Student: A tyrosine sits on one of the target's helices, with isoleucines and a methionine nearby. What protein is this, and what faces that patch?

Tutor: The target is DNA polymerase-3 subunit epsilon from Flavobacteriaceae, possibly just one domain, and a 63-residue minibinder faces it. All structures and binding effects here are predicted, and none is measured.

Student: The target sequence is MFPWTKKKSLPEFWMNYANHFRTKKKLHLQTTRFVIFDTETTGLHIKNDRILSIGAIGATSQTMNIGDTLELYVKQDVYNPKTAEIHGILKEGSMTRVEEKQAIVFFLEFIKGAILVAHHAAFDISMINTCLKRLSLPKLKNKVLDTGDLFKKTTICPDKNKHYSLDELSAIFNIKKQDRHTAAGDAYITGILFLKIVSHLIQKRHFFIKDLFFRSNRKGLL

The starting binder is DSEAEEEVQRRFREPFLRGRRNLTLRLDPVRDDDDDGYRPVFELIDDRNGRPIAQAYVRLPDR

Predicted starting complex, target first:
């Protein structure tokens, strides 16, 4: 494919999304919008599996707002018994499914320039980026936090080298697990987890939003 | 108390999963009782009028 024959024209929905990143913003913990999300998929293979649903909720460092939510179900040919009843921005009390492209459009419009939060975030981000690639679009531009990594920054974490499941952290933080394995249910659990972890972290003197992104360097532990 | 916290969580979770209400769950990270340790508070706020409709103390895990 010759690069010079390709029109450098990205769709309007992508340009609207990308515009949130044109101006560098100084991030402040008290005012930054986070979007906590989870995907349910047909399986764990990034290339071969597909997103079945996306659940998301907008947050600050201290709040989650039910009115700032997204719940999407993606059309597919394969039956999936994990599909939950739809209660999202589209309609209460009815199941609504959308094509994969439309799901991406809604997701980008919802997340805007927010910091994304997920448990095992690399997987969910890779699934979204693979969808974007199928649409001939660039990767997500948002900063990303992983609640497992955030947990390791707390003094509560007993083993910084262990990979903690959402179930394990739910038990540690006393989070009741109704509707596990739905994107909306897991987004809720991850949201409560995020609030509790951040609550613990901001008790430290001089804790700033950049400290959420500071990588734990295992070699730096002397 | 953990039962009160569970009830606040449930009162947020059910409408969230059903998409029914304008609610905000807020976790206040600071309390005044230094010697009893940190005592954050969950508040469930009705966005239509800004009033809290439930609240509960939250116990974070021990260090």
């Amino acid at each position: 494919m010759f690069p010079w024959t390709k029109k450098k024209s990205l769709p309007e929905f992508w340009m609207n999304y990308a515009n949130h990143f044109r101006t560098k913003k100084k991030l402040h913990l008290q005012t930054t919008r986070f979007v906590i999300f989870d995907t349910e998929t047909t399986g764990l293979h990034i290339k071969n599996d597909r997103i079945l649903s996306i659940g998301a909720i907008g947050a600050t460092s201290q709040t989650m707002n039910i009115g700032d939510t997204l719940e999407l179900y993606v059309k597919q040919d394969v039956y999936n018994p994990k599909t939950a009843e739809i209660h999202g921005i589209l309609k209460e009390g009815s199941m609504t499914r959308v094509e994969e492209k439309q799901a991406i459009v809604f997701f980008l419009e919802f997340i805007k320039g927010a910091i994304l939060v997920a448990h095992h975030a690399a997987f969910d981000i890779s699934m979204i980026n693979t969808c974007l690639k199928r649409l001939s679009l660039p990767k997500l531009k948002n900063k990303v936090l992983d609640t497992g990594d955030l947990f390791k920054k707390t003094t509560i974490c007993p083993d910084k080298n262990k990979h903690y499941s959402l179930d394990e952290l739910s038990a540690i933080f006393n989070i009741k697990k109704q509707d596990r394995h739905t994107a909306a249910g897991d987004a809720y659990i991850t949201g409560i987890l995020f609030l509790k972890i951040v609550s613990h972290l901001i008790q430290k003197r001089h804790f700033f939003i950049k400290d959420l992104f500071f990588r734990s360097n295992r070699k730096g532990l002397l | 108390d953990s039962e009160a916290e569970e009830e606040v969580q449930r009162r947020f979770r059910e409408p969230f999963l059903r998409g029914r209400r304008n609610l905000t769950l807020r976790l206040d990270p600071v309390r005044d009782d230094d010697d009893d340790g940190y005592r954050p508070v969950f508040e469930l706020i009705d966005d239509r009028n800004g009033r809290p409709i439930a609240q509960a103390y939250v116990r974070l895990p021990d260090r």

Each candidate modifies the best design so far, the template. What does R13→N + P61→W do?

Tutor: Helical R13 touches the target's Q178 and that tyrosine, Y188; loop residue P61 rests on its I156, I172 and F173. Predicted binding is about level, so the template stays. N13 still reaches Q178 and Y188, while W61 trades I172 for H200, which may be an even exchange.

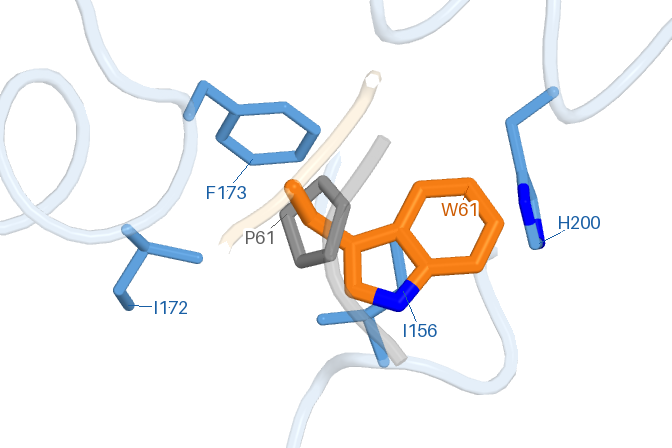
P61→W near target I156, I172, F173 and H200, with the old side chain gray, the new orange and the target blue. These views use one predicted model apiece and draw its polar contacts as dashes; the text goes by what most predictions agree on, which may be fewer bonds.

Student: And L27→E + D62→V?

Tutor: L27, on the binder's first strand, pairs backbones with target Q62 and lies against L195, K196 and S199. Binder D62 grazes I156. The predicted loss is large, and no reliable complex emerges. Burying a carboxylate beside L195 is the likelier culprit.

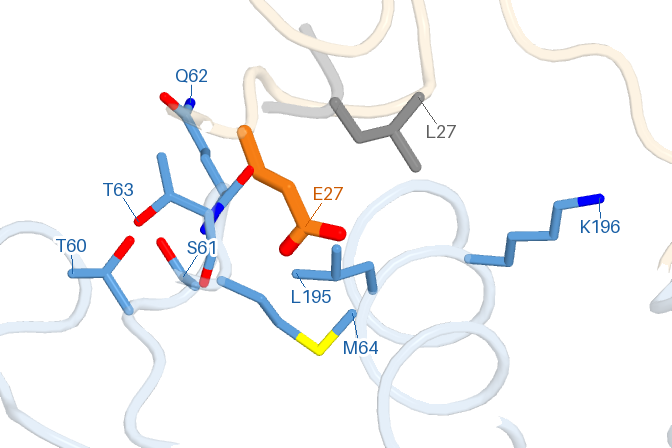
L27→E overlaid on the earlier pose, near target Q62, L195 and K196.

Student: What about F16→L + D28→H?

Tutor: Helical F16 covers target I57, I66, T69, A184 and Y188; strand residue D28 has no lasting contact. This brings a predicted gain and becomes the template. L16 keeps only I66, H28 brushes Q62, and binder R13 now forms a salt bridge with target D179. Neither substitution can be credited alone.

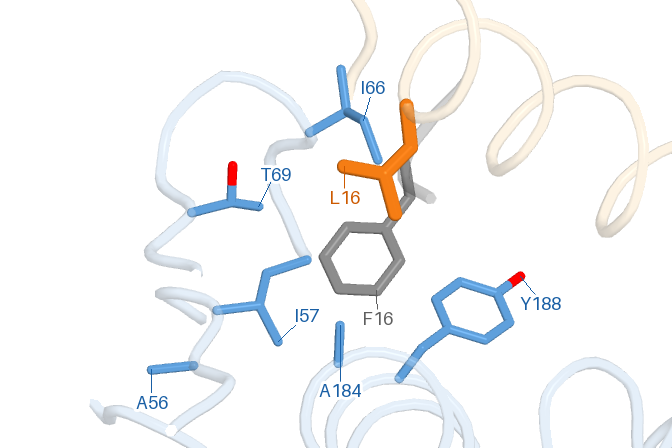
F16→L among target I57, I66, T69, A184 and Y188.

Student: How does F12→K + R26→F fare?

Tutor: Helical F12 nestles among target I57, M64, N65, I66 and Y188, and strand residue R26 leans on T63. A large predicted loss follows, with no trustworthy pose. Lysine probably cannot offset the cost of bringing charge into that greasy patch.

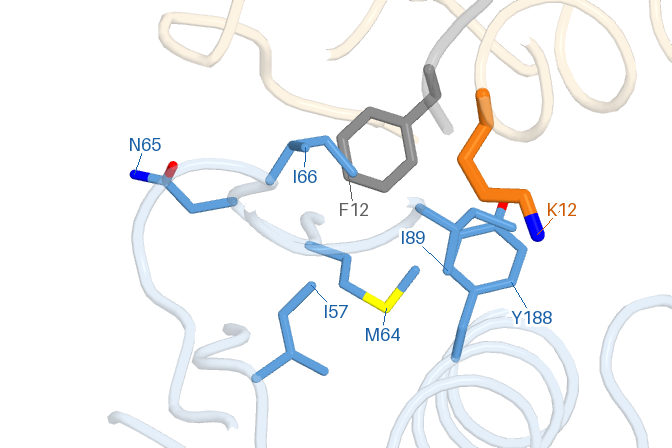
F12→K beside target I57, M64, I66 and Y188.

Student: Suppose the helix takes E5→Y + E6→Q.

Tutor: E5 forms a salt bridge with target K196, and E6 touches K176. The pair gives a large predicted loss. Y5 hydrogen-bonds to K196 and the N174 backbone, while Q6 hardly meets the target. Giving up the charge pair may be costly.

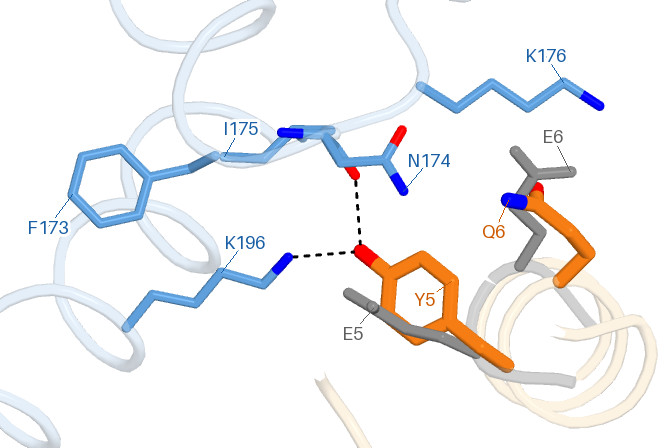
E5→Y + E6→Q near target N174, K176 and K196.

Student: What happens with R13→E + L60→S?

Tutor: R13 contacts target D179 and Y188, and loop residue L60 touches K196. Little changes in predicted binding, and the template stands. E13 hydrogen-bonds to Q178 and keeps Y188; the S60 backbone bonds to N174. Tolerating a charge reversal suggests the D179 salt bridge is replaceable.

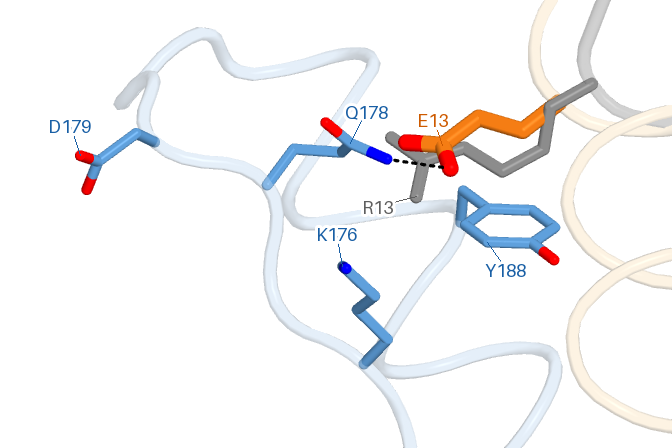
R13→E near target Q178, D179 and Y188.

Student: And R21→Y + L27→Q?

Tutor: Loop residue R21 touches target G67 and hydrogen-bonds to T69; L27 occupies its site by L195. Here the predicted loss is large. Y21 only skims I66, and Q27 only S199, without its backbone bond to Q62. Even an uncharged polar group may suit position 27 poorly, though R21's contacts vanish too.

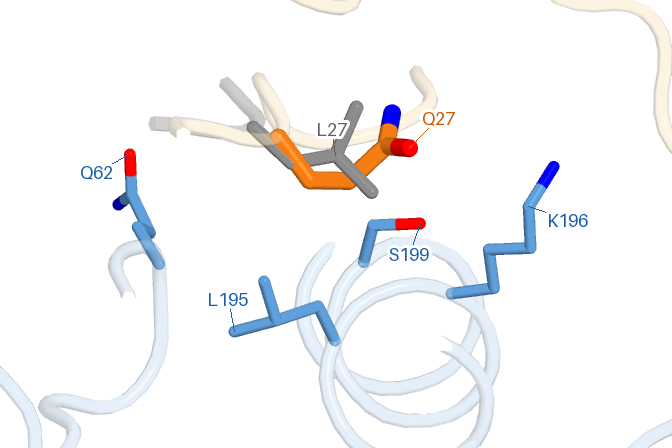
L27→Q by target Q62, L195, K196 and S199.

Student: What of L25→Q + R26→L?

Tutor: L25 pairs its backbone with the target's M64 strand, and R26 touches T63. The candidate suffers a large predicted loss and has no dependable placement. Glutamine can make the same backbone bonds, so perhaps a nonpolar side chain is needed to seat the strand.

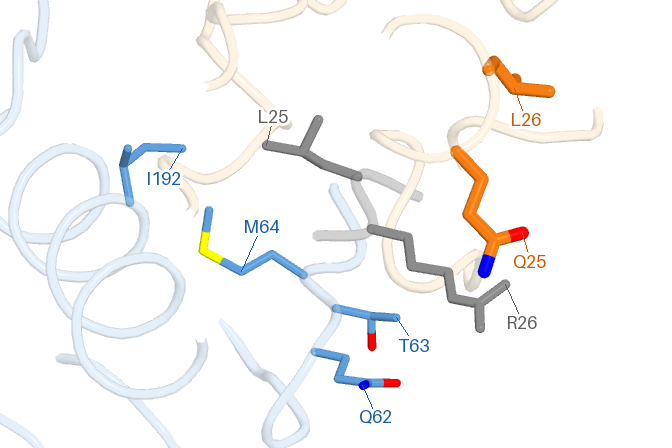
L25→Q + R26→L overlaid on the earlier pose, near target T63, M64 and I192.

Student: How about R13→K + L25→R?

Tutor: R13 meets target D179 and Y188, and L25 pairs with M64. The model cannot place the binder convincingly, a large predicted loss. Since position 13 has accepted asparagine and glutamate, suspicion falls on the charge at 25.

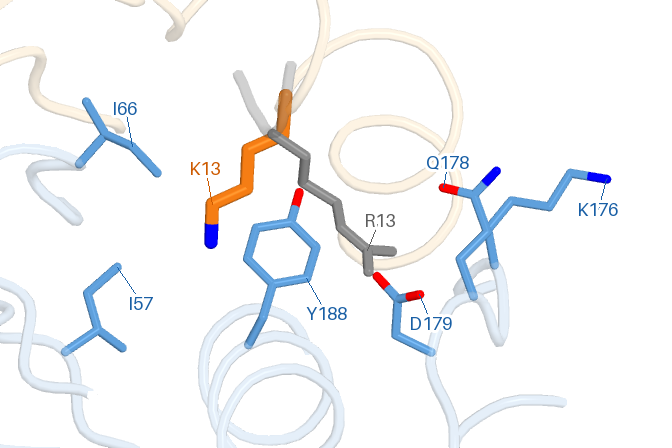
R13→K overlaid on the earlier pose, near target Q178, D179 and Y188.

Student: Then L25→M + R63→G?

Tutor: L25 has that backbone pairing, and the binder's terminal R63 touches target T155. This is a predicted loss, though a milder one. M25 preserves the pairing and reaches I192, while G63 scarcely touches T155 and I156. Staying nonpolar at 25 plausibly saves the pose, but either substitution could carry the cost.

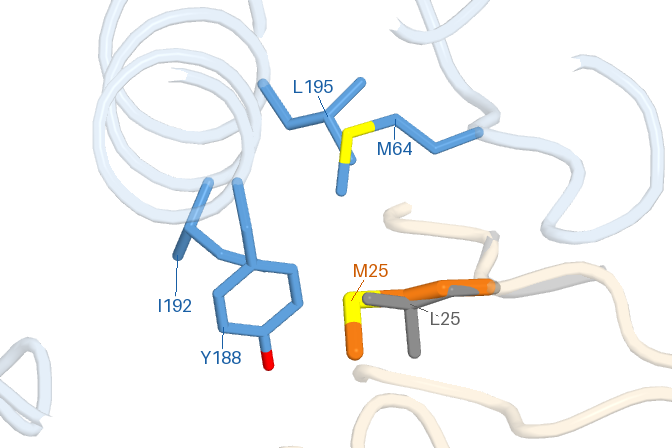
L25→M near target M64, Y188, I192 and L195.

Student: What comes of R13→L + L25→N?

Tutor: Again R13 starts against target D179 and Y188, and L25 alongside M64. The result is a large predicted loss with no credible pose. Glutamine, arginine and asparagine at 25 all share that fate, which points to polarity there.

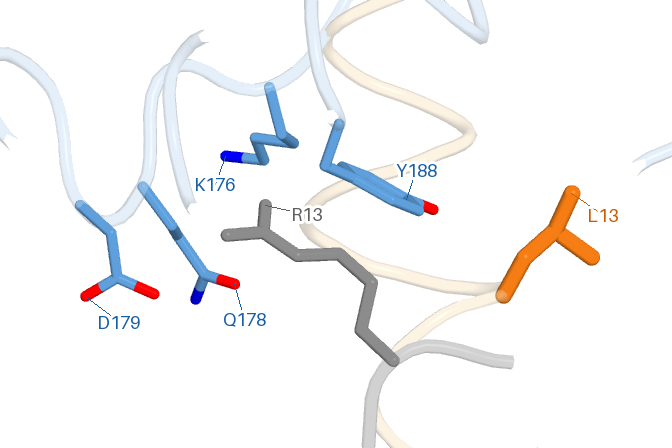
R13→L overlaid on the earlier pose, near target Q178, D179 and Y188.

Student: And L16→F + R20→H?

Tutor: L16 touches target I66, which loop residue R20 just grazes. Predicted binding holds roughly steady, so L16 and R20 remain. F16 recovers its broad footprint and H20 still grazes I66, but binder R13 and T24 lose their bonds to target D179 and N65. The extra packing apparently buys no net benefit.

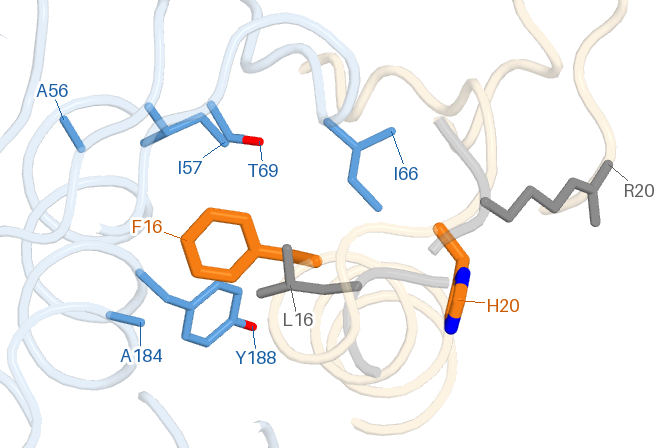
L16→F + R20→H near target I57, I66, T69, A184 and Y188.

Student: Where does F12→A + H28→N land?

Tutor: F12 fills the patch between target M64, I66 and Y188, and H28 brushes Q62. It comes out as a predicted loss. A12 touches only Y188, and N28 has no stable contact. A methyl group likely leaves the patch underfilled.

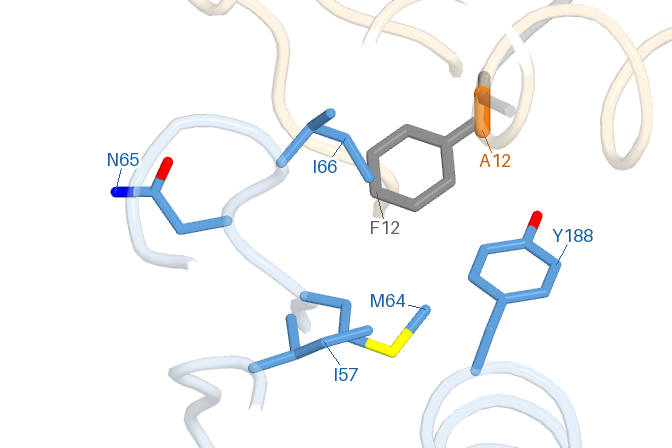
F12→A among target I57, M64, I66 and Y188.

Student: And F12→I + L60→N?

Tutor: F12 sits in that same patch, with L60 against target K196. The prediction is essentially unchanged, as is the template. I12 holds I66 and Y188, N60 loses contact, and binder Q9 gains bonds to the target backbone at N174 and K176. A sizeable nonpolar group seems sufficient at 12, even without a ring.

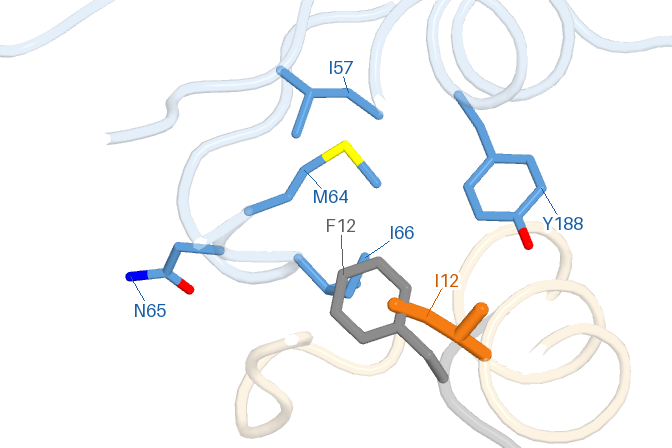
F12→I among target I57, M64, I66 and Y188.

Student: What does L27→Y + P61→A give?

Tutor: L27 lies against target L195, K196 and S199, and P61 against I156, I172 and F173. Together they produce a large predicted loss. Y27 retains leucine's contacts, but A61 and its neighbor L60 lose theirs. The loop's release may be responsible, or tyrosine may fit badly in ways the contacts don't reveal.

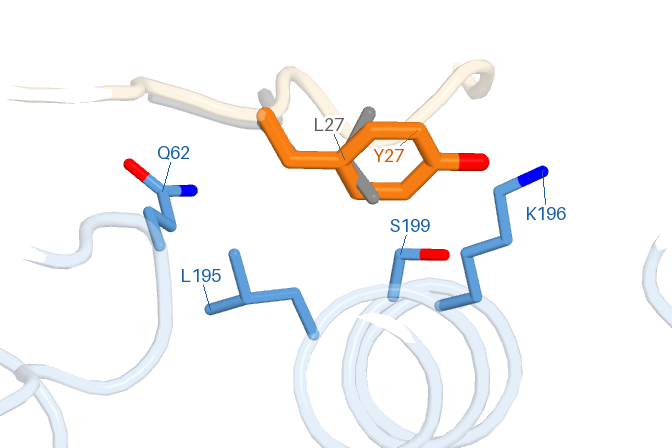
L27→Y by target Q62, L195, K196 and S199.

Student: How does R13→W + L17→R do?

Tutor: R13 contacts target D179 and Y188, while L17, a helical turn away, makes no lasting contact. A predicted gain makes this the template. W13 spreads over I66, Q178, A184 and Y188 and hydrogen-bonds to D179, and R17 takes over the salt bridge. They plausibly divide the work, with the indole covering nonpolar surface and arginine answering the charge.

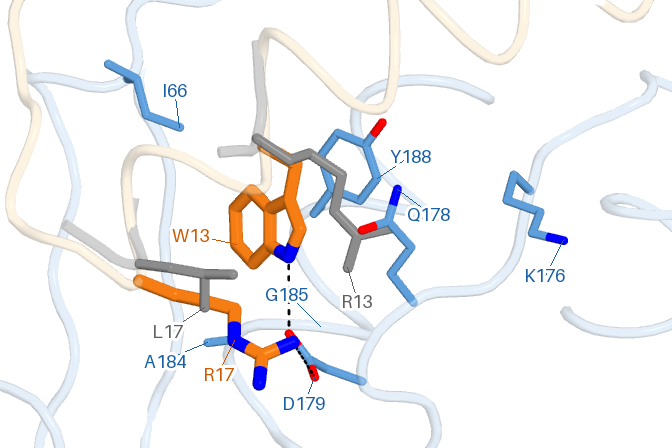
R13→W + L17→R near target I66, Q178, D179, A184 and Y188.

Student: What about E6→R + Y38→L?

Tutor: E6 touches target K176, and Y38, on the binder's second strand, touches Q203. Both substitutions are carried forward with a predicted gain. R6 lies along N174 and K176 and hydrogen-bonds to N174, as binder E5 now does; L38 makes no steady contact. Better bonding to this target loop may outweigh placing arginine near a lysine, though L38 could contribute indirectly.

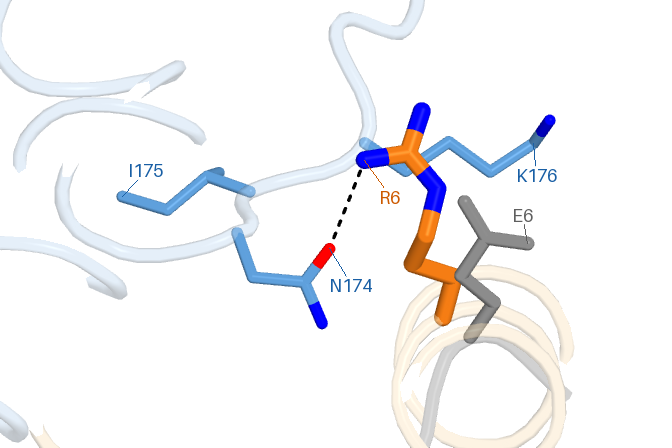
E6→R beside target N174, I175 and K176.

Student: And S2→R + D35→P?

Tutor: S2, early in the helix, bonds to target N174 through backbone and side chain; loop residue D35 has no regular partner. The predicted effect is neutral, leaving the template in place. R2 keeps the backbone bond and swaps the other for packing, probably a fair trade, and P35 remains unengaged.

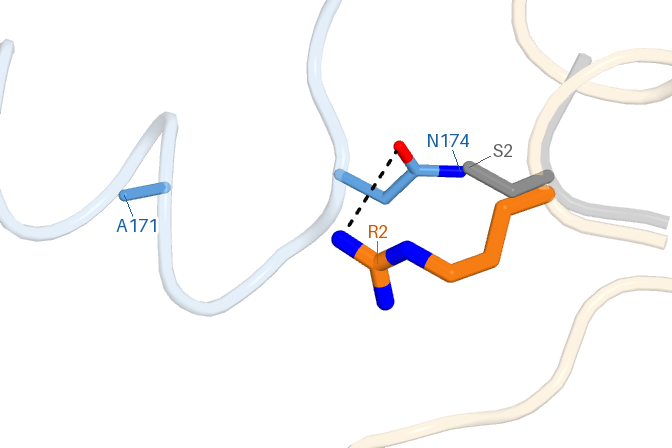
S2→R near target A171 and N174.

Student: Which design is best overall?

Tutor: The one carrying E6→R + R13→W + F16→L + L17→R + D28→H + Y38→L, a large predicted gain over the start, with a confidently modelled interface. Its sequence is DSEAEREVQRRFWEPLRRGRRNLTLRLHPVRDDDDDGLRPVFELIDDRNGRPIAQAYVRLPDR

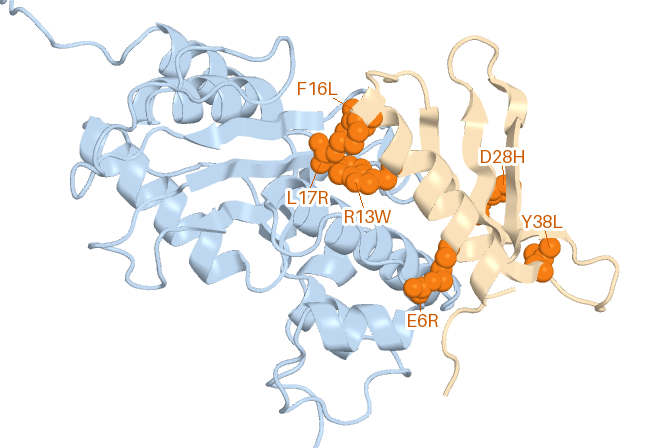
The final complex, target pale blue and binder pale orange, with side chains that differ from the start as orange spheres.

Student: So what does this target want from a binder?

Tutor: The predictions favor a strand paired with the target's Q62 to I66 stretch, with leucine at binder positions 25 and 27. On the helix they favor phenylalanine or isoleucine at 12 against target I66 and Y188, and tryptophan at 13 with arginine at 17 by D179. Toward target K196 and N174 they favor glutamate at 5 and arginine at 6. Proline or tryptophan at 61 covers target I156 and F173, while binder positions 2, 16, 35 and 60 look more flexible.

Because the substitutions come in pairs, individual roles remain inferences. Still, the predictions argue against polar or charged side chains at 25 and 27, lysine or alanine at 12, and removing both glutamates at 5 and 6, and they urge caution with tyrosine at 27 or alanine at 61.